# Fitting an antibody to the N-terminal loop of a TusA family protein

Near the N-terminus of this sulfurtransferase TusA family protein, a loop rich in charged residues runs alongside a patch of beta strands. Together they make the surface covered by the antibody Fv examined here.

Target sequence: MSDTRLEADVTVNAIGSSCPGPMMDLVGKAKDVDPGTVIRLQSSNEETEPDVSEWASESGNELVDVVDRGDHWDLYVRIDD

Starting design: VH: QVQLQESGPGLVKPSETLSLTCTVSGFSVSDYNWHWVRQAPGKGLEWLGVIQQDGETTYNTPFTSRLTISVDTSKNQFSLKLSSVTAADTAVYYCARSEYMVFDHWGQGTLVTVSS VL: EIVLTQSPDFQSVTPKEKVTITCRASQSVGKQLHWYQQKPDQSPKLLIKHASTLESGIPSRFSGSGSGTDFTLTINSLEAEDAATYYCQQAFRLPKTFGQGTKLEIK

A model of the two together, with the target as the first chain:
């Protein structure tokens, strides 16, 4: 679903970071938040979406949506148990 | 300590616009997501909408044509405008903060009556 | 829209008894289900977040369980001040929705 009807609890700004910066920031934040938290990861690196998708699938978390903001992407990630 | 306080007219005429303000103390209105919830007399809770930190708004489906939620950062407030009101809009209106997707702080609520 | 159905709508209960309130979601909400208590003329008060996490300051007689579509709020030894209306609420998707409420009264 590409609808922007998602609420985010916390934003991780990784705009300008090269791989693997955005993923390391996401994984680090994911360890610090409660289950159910929605993280908005901001990245200008086009490899971030496939990396997050693979990580979410392997870790039991969910990449809920990706929104193109023009100069970066917002990736909404829900942290499960 | 975060405190939320609703204010606005308690009586609104049918077909006019209901306008409420929530004043936030203890934190910047820019740092959180802010919601309006209402409760008609003797009824349950009904979520109206949210304004998020980035200014994005989402409204519950019945209200998409009538509801506006906005932020005034200079006054540390957010507001609700509900146009074309009828008696069905009579309710206690609550402002609320969400954190970790839960409503952890609520205002005290303000009754708005829609009557001629 | 995710519909939440609570059961029962109303219950008159004896102090010290165990009370169970259920909430069923029309589709999975994972653990994004929260419980609120509302006393007459007061704002709702958060009791349980994320299905089972007790909010700070809430008595340990309250507990929550469930995931997906079926959730339970339990009051293990009911006290007189627990007379209130209880609401479940999902935060999985917008619009956020509440159950219709369960009113508890003390016999």
């Amino acid at each position: 679903m590409s609808d922007t009807r998602l609420e985010a609890d916390v934003t991780v700004n990784a705009i300008g970071s090269s791989c693997p910066g955005p993923m390391m920031d996401l994984v680090g934040k994911a360890k610090d938040v409660d289950p159910g938290t929605v993280i908005r990861l901001q990245s200008s690196n086009e490899e971030t979406e496939p990396d997050v998708s693979e990580w979410a699938s392997e870790s039991g978390n969910e990449l809920v949506d990706v929104v193109d903001r023009g100069d970066h992407w917002d990736l909404y990630v829900r942290i499960d148990d | 300590q975060v405190q939320l306080q609703e204010s606005g007219p308690g009586l609104v005429k049918p077909s006019e616009t209901l306008s409420l303000t929530c004043t936030v103390s203890g934190f910047s209105v820019s740092d959180y997501n802010w919601h309006w919830v209402r409760q008609a007399p003797g009824k349950g809770l009904e979520w109206l909408g949210v304004i998020q930190q980035d200014g994005e708004t989402t409204y519950n489906t019945p209200f998409t044509s009538r509801l506006t939620i906005s932020v005034d950062t200079s006054k540390n407030q957010f507001s609700l405008k509900l146009s074309s009101v009828t008696a069905a809009d009579t309710a206690v209106y609550y402002c609320a903060r969400s954190e970790y997707m839960v409503f952890d702080h609520w205002g005290q609520g303000t009754l708005v009556t829609v009557s001629s | 829209e995710i519909v939440l159905t609570q059961s029962p709508d109303f219950q008159s209960v004896t102090p010290k008894e165990k009370v169970t309130i259920t909430c069923r979601a029309s589709q999975s909400v994972g653990k994004q289900l929260h419980w609120y208590q509302q006393k007459p003329d007061q704002s709702p008060k958060l009791l349980i977040k994320h299905a089972s996490t007790l909010e700070s300051g809430i008595p340990s007689r309250f507990s929550g369980s469930g995931s997906g579509t079926d959730f339970t709020l339990t009051i293990n030894s009911l006290e007189a001040e627990d007379a209130a209306t209880y609401y479940c609420q999902q935060a999985f998707r917008l619009p956020k929705t509440f159950g219709q409420g369960t009113k508890l009264e003390i016999k």

A computed interface score, rather than an experiment, stands behind every effect on binding described here, and the structures are computed too. Numbering is sequential along each chain, not by an antibody scheme. Antibody residues are marked heavy or light, and unmarked residues belong to the target.

In the starting model, target E7 takes hydrogen bonds from heavy N33, heavy H35 and heavy S98, and forms a salt bridge with light K96. Heavy M101 lies across E7, A8, D9 and V38, while heavy D54 pairs with R40. Each candidate is made from the running best and compared with it.

## Light CDR1 and the strands

The first candidate is light K31S + Q32F. Neither original residue keeps a steady contact with the target.

The modelled interface improves, and both edits are carried forward. Light S31 hydrogen-bonds to R78, and light F32 rests against the same arginine. An aromatic ring suits arginine's flat, charged end, but the gain cannot be assigned to either edit alone.

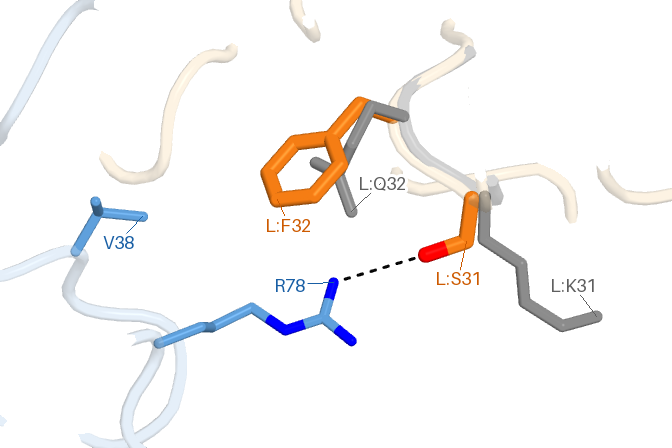
Light K31S + Q32F near V38 and R78, with the old binder laid onto the new pose, old side chains in gray, new ones in orange and target residues in blue. Here and below, any dashes link polar atoms that lie close in one sampled model; the text counts only contacts that most of the models share.

## The heavy chain around E7

Heavy Q52Y replaces a CDR2 glutamine that lies against E7 and hydrogen-bonds to the backbone of L6 and A8.

This candidate is predicted to bind far more weakly and is dropped. It cannot be placed reliably on the target, so its contacts are unknown. A rigid ring may simply not fit so close to the loop.

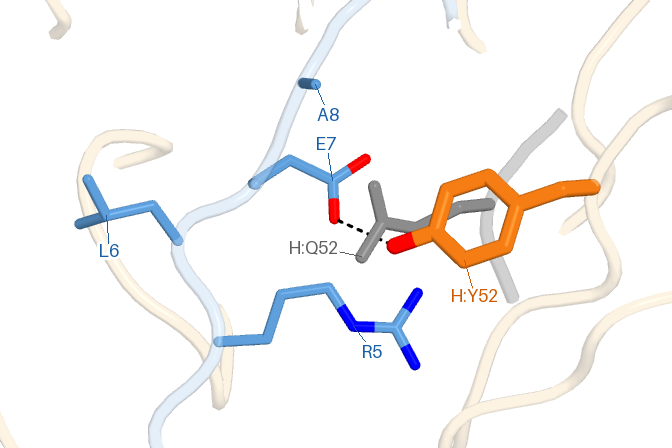
Heavy Q52Y beside target R5, L6, E7 and A8.

Next comes heavy N33I + T58S. In CDR1, heavy N33 hydrogen-bonds to E7 and the A8 backbone, while heavy T58 in CDR2 leans on R5.

The pair is computed to be strongly unfavorable and is set aside, with no dependable pose to inspect. Isoleucine's side chain cannot make asparagine's hydrogen bonds, a plausible cost, though the serine may contribute too.

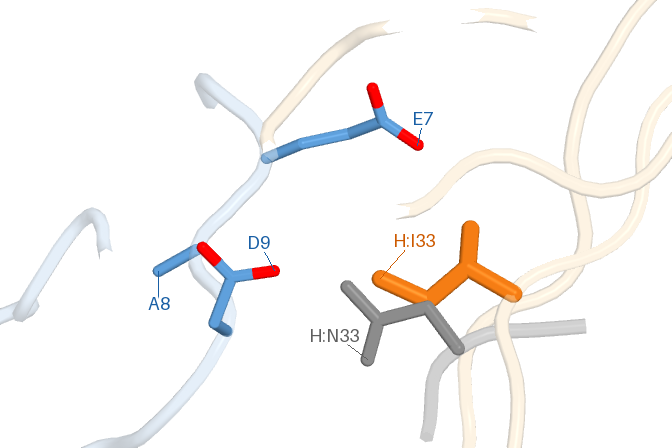
Heavy N33I with target E7, A8 and D9.

## Light CDR3 and heavy CDR2 along the loop

Light R93S + L94Y changes neighbors in CDR3. Light R93 touches L6 and forms a salt bridge with D65. Light L94 sits against R5 and L6, with a hydrogen bond between its backbone and that of R5.

The modelled interface deteriorates sharply, so the running best stands. Light S93 only grazes R5 and L6, and light Y94 lies against E7. Losing the D65 salt bridge may matter, but this candidate cannot separate the two edits.

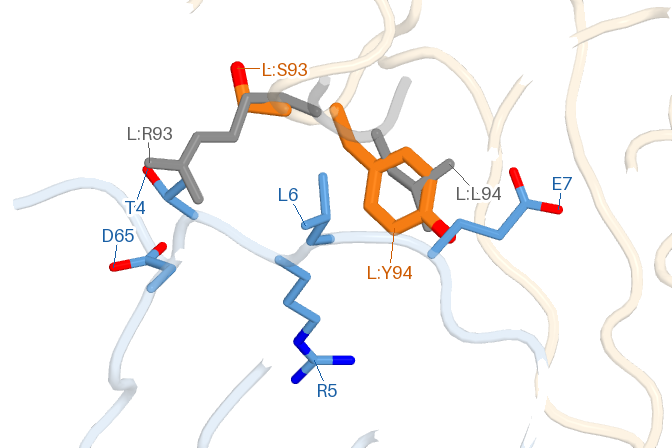
Light R93S + L94Y among target R5, L6, E7 and D65.

Heavy Q52E puts a charge on the side chain that touches E7 and bonds to the L6 and A8 backbone.

The design is predicted to bind more tightly and becomes the running best. Heavy E52 keeps the E7 and A8 contacts and forms salt bridges with R5 and R40, while heavy D54 gains a hydrogen bond to T11. Glutamate probably fits because it keeps glutamine's shape while complementing the nearby arginines.

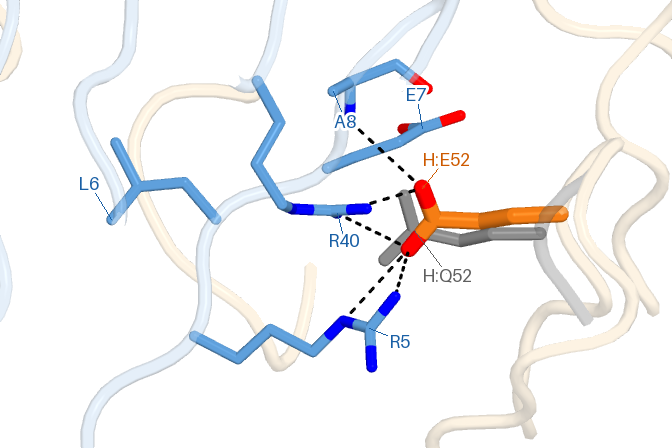
Heavy Q52E with target R5, E7, A8 and R40.

Heavy E52W then exchanges that glutamate, with its salt bridges and its contacts to E7 and A8, for tryptophan.

By the score the result is far inferior, and glutamate stays. No trustworthy pose emerges. Together with the tyrosine result, this suggests that the site has little room for an aromatic ring.

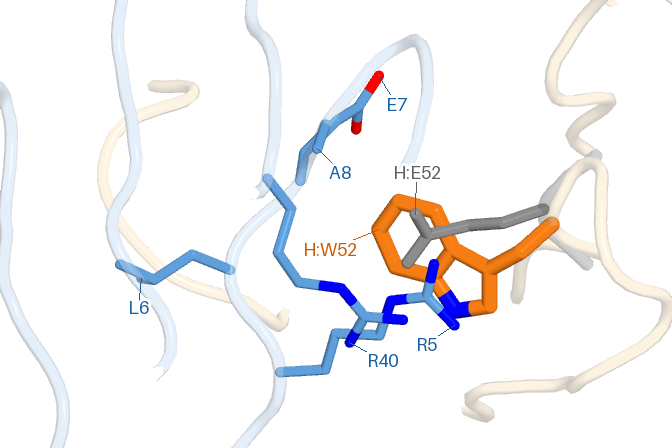
Heavy E52W near target R5 through A8 and R40.

## The CDR3 loops

Heavy Y100R alters a residue whose backbone hydrogen-bonds to D9. The tyrosine also hydrogen-bonds to D34 and covers D34, G36 and T37.

Predicted binding is about the same, and tyrosine is retained. Heavy R100 keeps the backbone bond and the G36 contact, and makes a salt bridge with D34. The new charge pair may offset the reduced packing.

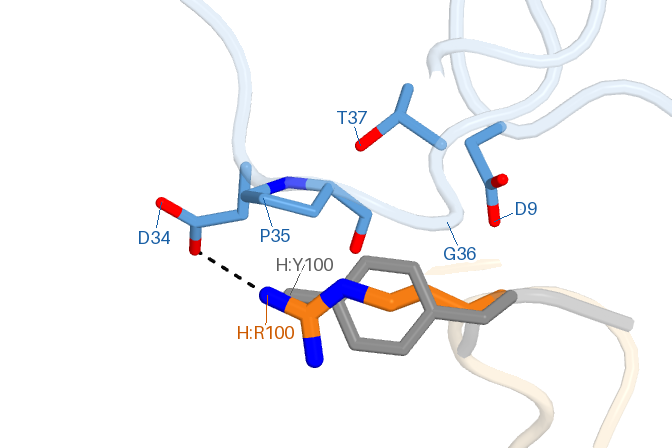
Heavy Y100R with target D9, D34, G36 and T37.

Light L94Y now appears alone. In the running best, the leucine touches R5, L6 and E7 and shares a backbone hydrogen bond with R5.

The edit is computed to be favorable and is kept. Light Y94 lies against L6 and E7 and lets go of R5. Heavy D54 also loses its bond to T11, and light R93 its contact with T4. The broad ring presumably packs well enough to outweigh these losses. This points to light R93S as the likely problem in the earlier pair, although heavy position 52 has also changed since then.

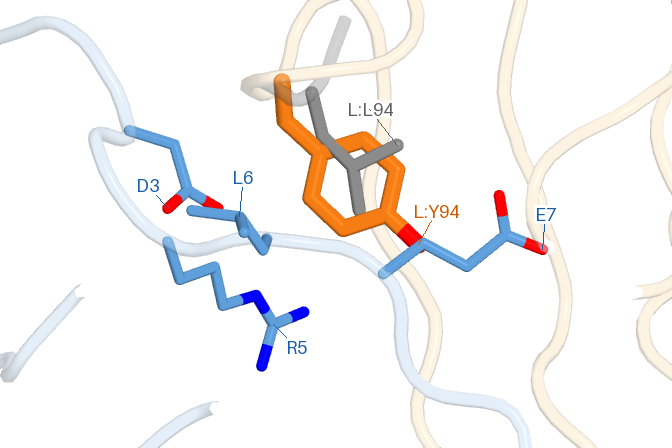
Light L94Y beside target D3, R5, L6 and E7.

Light K96R swaps one positive residue for another. The lysine both presses against E7 and forms a salt bridge with it.

This swap is expected to hurt and is not adopted. Light R96 preserves the salt bridge but loses the packing. Arginine's wider tip probably fits less well among the residues crowded around E7.

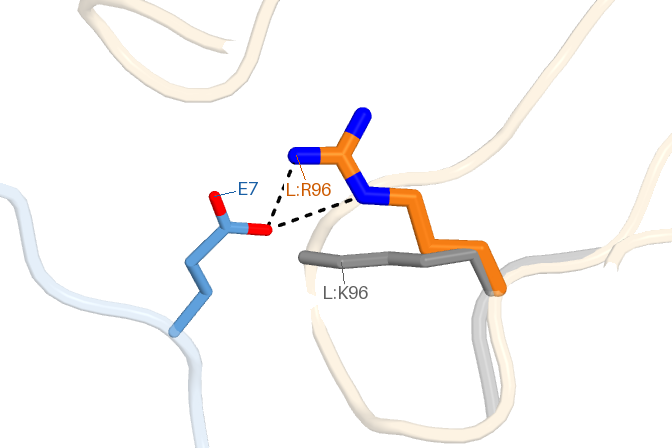
Light K96R and target E7.

Heavy Y100F removes the hydroxyl from the tyrosine that hydrogen-bonds to D34 and lies over G36 and T37.

The modelled interface scores about the same, leaving the running best in place. Heavy F100 retains the packing and the backbone bond to D9. Elsewhere, light R93 picks up T4 and heavy E56 stops packing against R5. The hydrogen bond to D34 seems to add little.

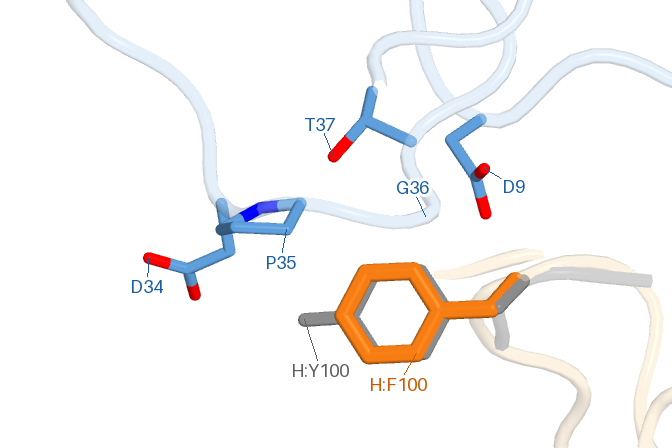
Heavy Y100F against target D9 and D34 through T37.

Light Y94N puts a small polar side chain where the ring meets L6 and E7.

Much weaker binding is predicted, so tyrosine remains. Light N94 hydrogen-bonds to the R5 backbone, but the packing is gone. That bond is apparently a poor substitute for covering the loop.

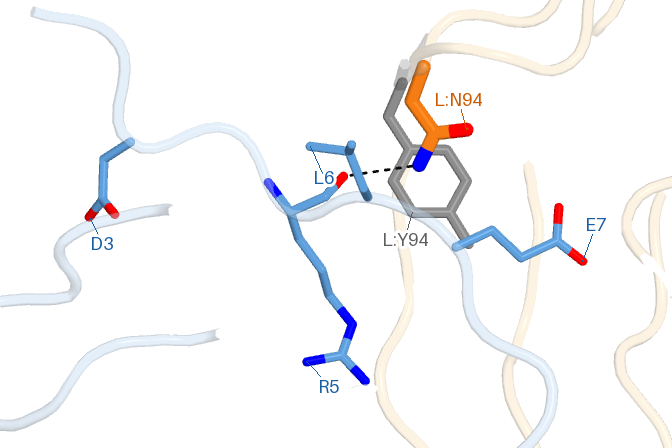
Light Y94N near target D3, R5, L6 and E7.

## Around R5, L6 and R40

Heavy E52Q restores the starting glutamine. At this stage the glutamate rests on E7 and pairs with R40.

The reversal is inferior by the score and is discarded. Heavy Q52 touches E7 and bonds to the A8 backbone, heavy E56 pairs with R40, and heavy D54 regains T11, while light F32 loses V64. These rearrangements do not appear to make up for the missing charge at heavy position 52.

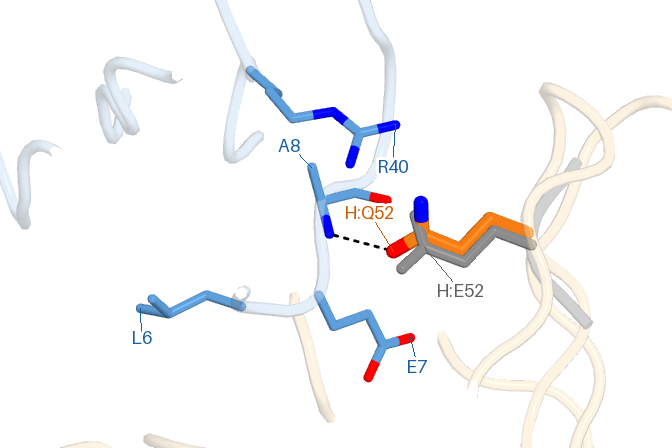
Heavy E52Q with target L6, E7, A8 and R40.

Heavy E56I + light Y94L edits both chains. Heavy E56, in CDR2, lies along R5 and forms a salt bridge with it, and light Y94 covers L6 and E7.

The modelled interface deteriorates, and neither edit is kept. Heavy I56 only brushes R5 and R40. Light L94 recovers its earlier contacts, and others appear between heavy D54 and T11, heavy T58 and R5, and light R93 and L6. Leucine has already ranked below tyrosine here, so the cost of the lost salt bridge is uncertain.

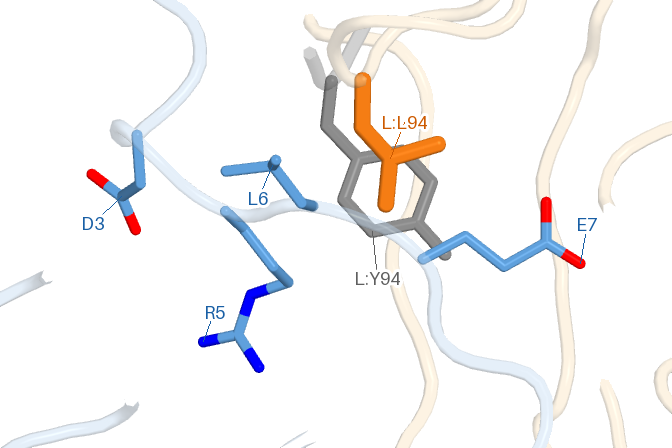
Light Y94L alongside target D3, R5, L6 and E7.

With light Y94T, a short, branched side chain replaces the ring lying on L6 and E7.

The edit is expected to hurt badly and is left behind. Light T94 hydrogen-bonds to the R5 backbone through both its main chain and its side chain, yet lacks the ring's packing. As with asparagine, polar contacts seem unable to replace a larger nonpolar surface.

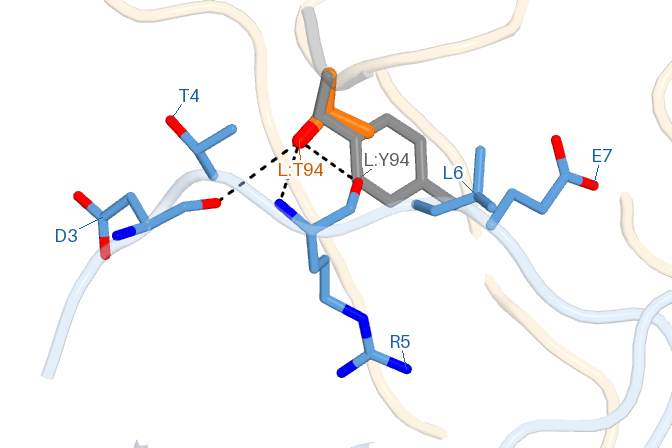
Light Y94T with target D3 through E7.

## Across the loop and strands

Heavy E52R + light F92Y reverses the charge that sits by E7 and pairs with R40. It also adds a hydroxyl to a light CDR3 ring that touches V64.

The combination is computed to be highly unfavorable, and the running best is unchanged. The model gives no reliable placement. A long, positive side chain facing R40 is a likely cause, but the light edit is not tested separately.

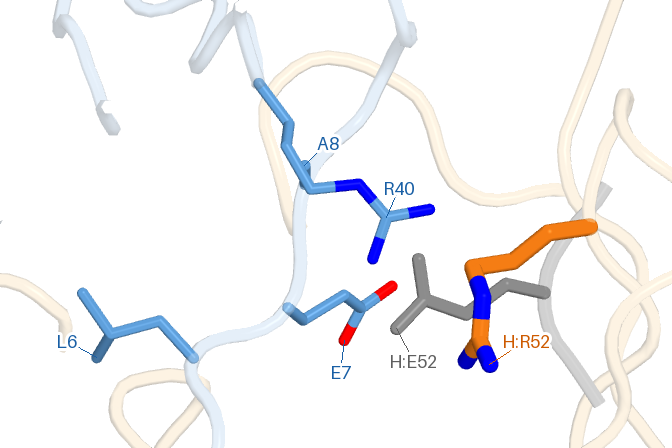
Heavy E52R near target L6, E7, A8 and R40.

Heavy N33G + Y100S shrinks two side chains. Heavy N33 bonds to E7 and the A8 backbone, while heavy Y100 bonds to D9 and D34 and covers D34, G36 and T37.

This design is predicted to bind much more weakly and is not carried forward. Its pose is too uncertain to read. The loss could come from missing hydrogen bonds around E7, reduced packing near D34, or both.

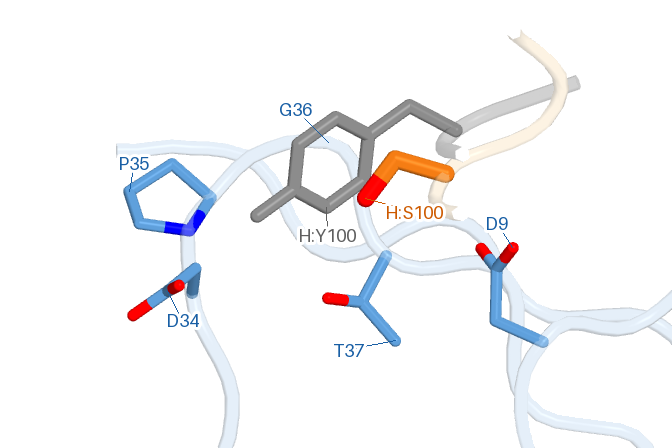
Heavy Y100S beside target D9, D34, G36 and T37.

## The whole interface

The overall best carries heavy Q52E and light K31S + Q32F + L94Y. It is far superior to the start by the score, and its interface is predicted with confidence.

Final design: VH: QVQLQESGPGLVKPSETLSLTCTVSGFSVSDYNWHWVRQAPGKGLEWLGVIEQDGETTYNTPFTSRLTISVDTSKNQFSLKLSSVTAADTAVYYCARSEYMVFDHWGQGTLVTVSS VL: EIVLTQSPDFQSVTPKEKVTITCRASQSVGSFLHWYQQKPDQSPKLLIKHASTLESGIPSRFSGSGSGTDFTLTINSLEAEDAATYYCQQAFRYPKTFGQGTKLEIK

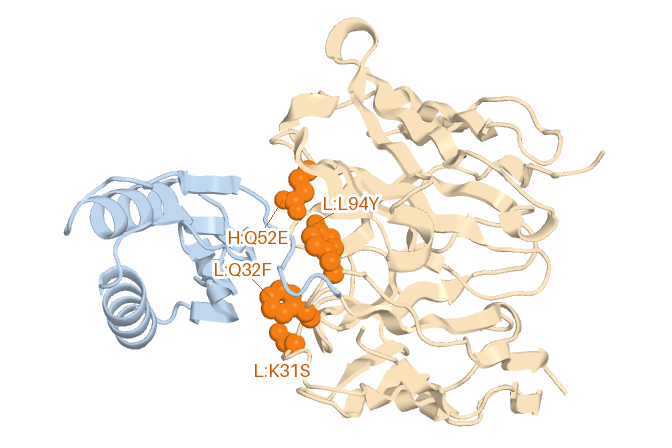
The final complex, with the target in pale blue, the binder in pale orange and side chains that differ from the start as orange spheres.

The predictions favor a close polar fit around target E7, supplied by heavy N33, heavy H35, heavy S98 and light K96, with heavy M101 packed alongside. Lysine is preferred to arginine at light 96. Both candidates that replace heavy N33 score much worse, though each includes another edit.

Facing R5 and R40, the best model has acidic residues at heavy 52, 54 and 56. The evidence is clearest at heavy 52, where glutamate outranks glutamine, and where aromatic rings and probably positive charge should be avoided.

At light 94 the predictions favor a large side chain over L6 and E7, with tyrosine ahead of leucine and small polar residues well behind. Light R93 appears worth keeping for its salt bridge to D65, and light S31 and light F32 are favored as a pair near R78. Heavy 100 is more permissive: tyrosine, phenylalanine and arginine score alike, each keeping the backbone bond to D9 and offering a side chain large enough to reach D34.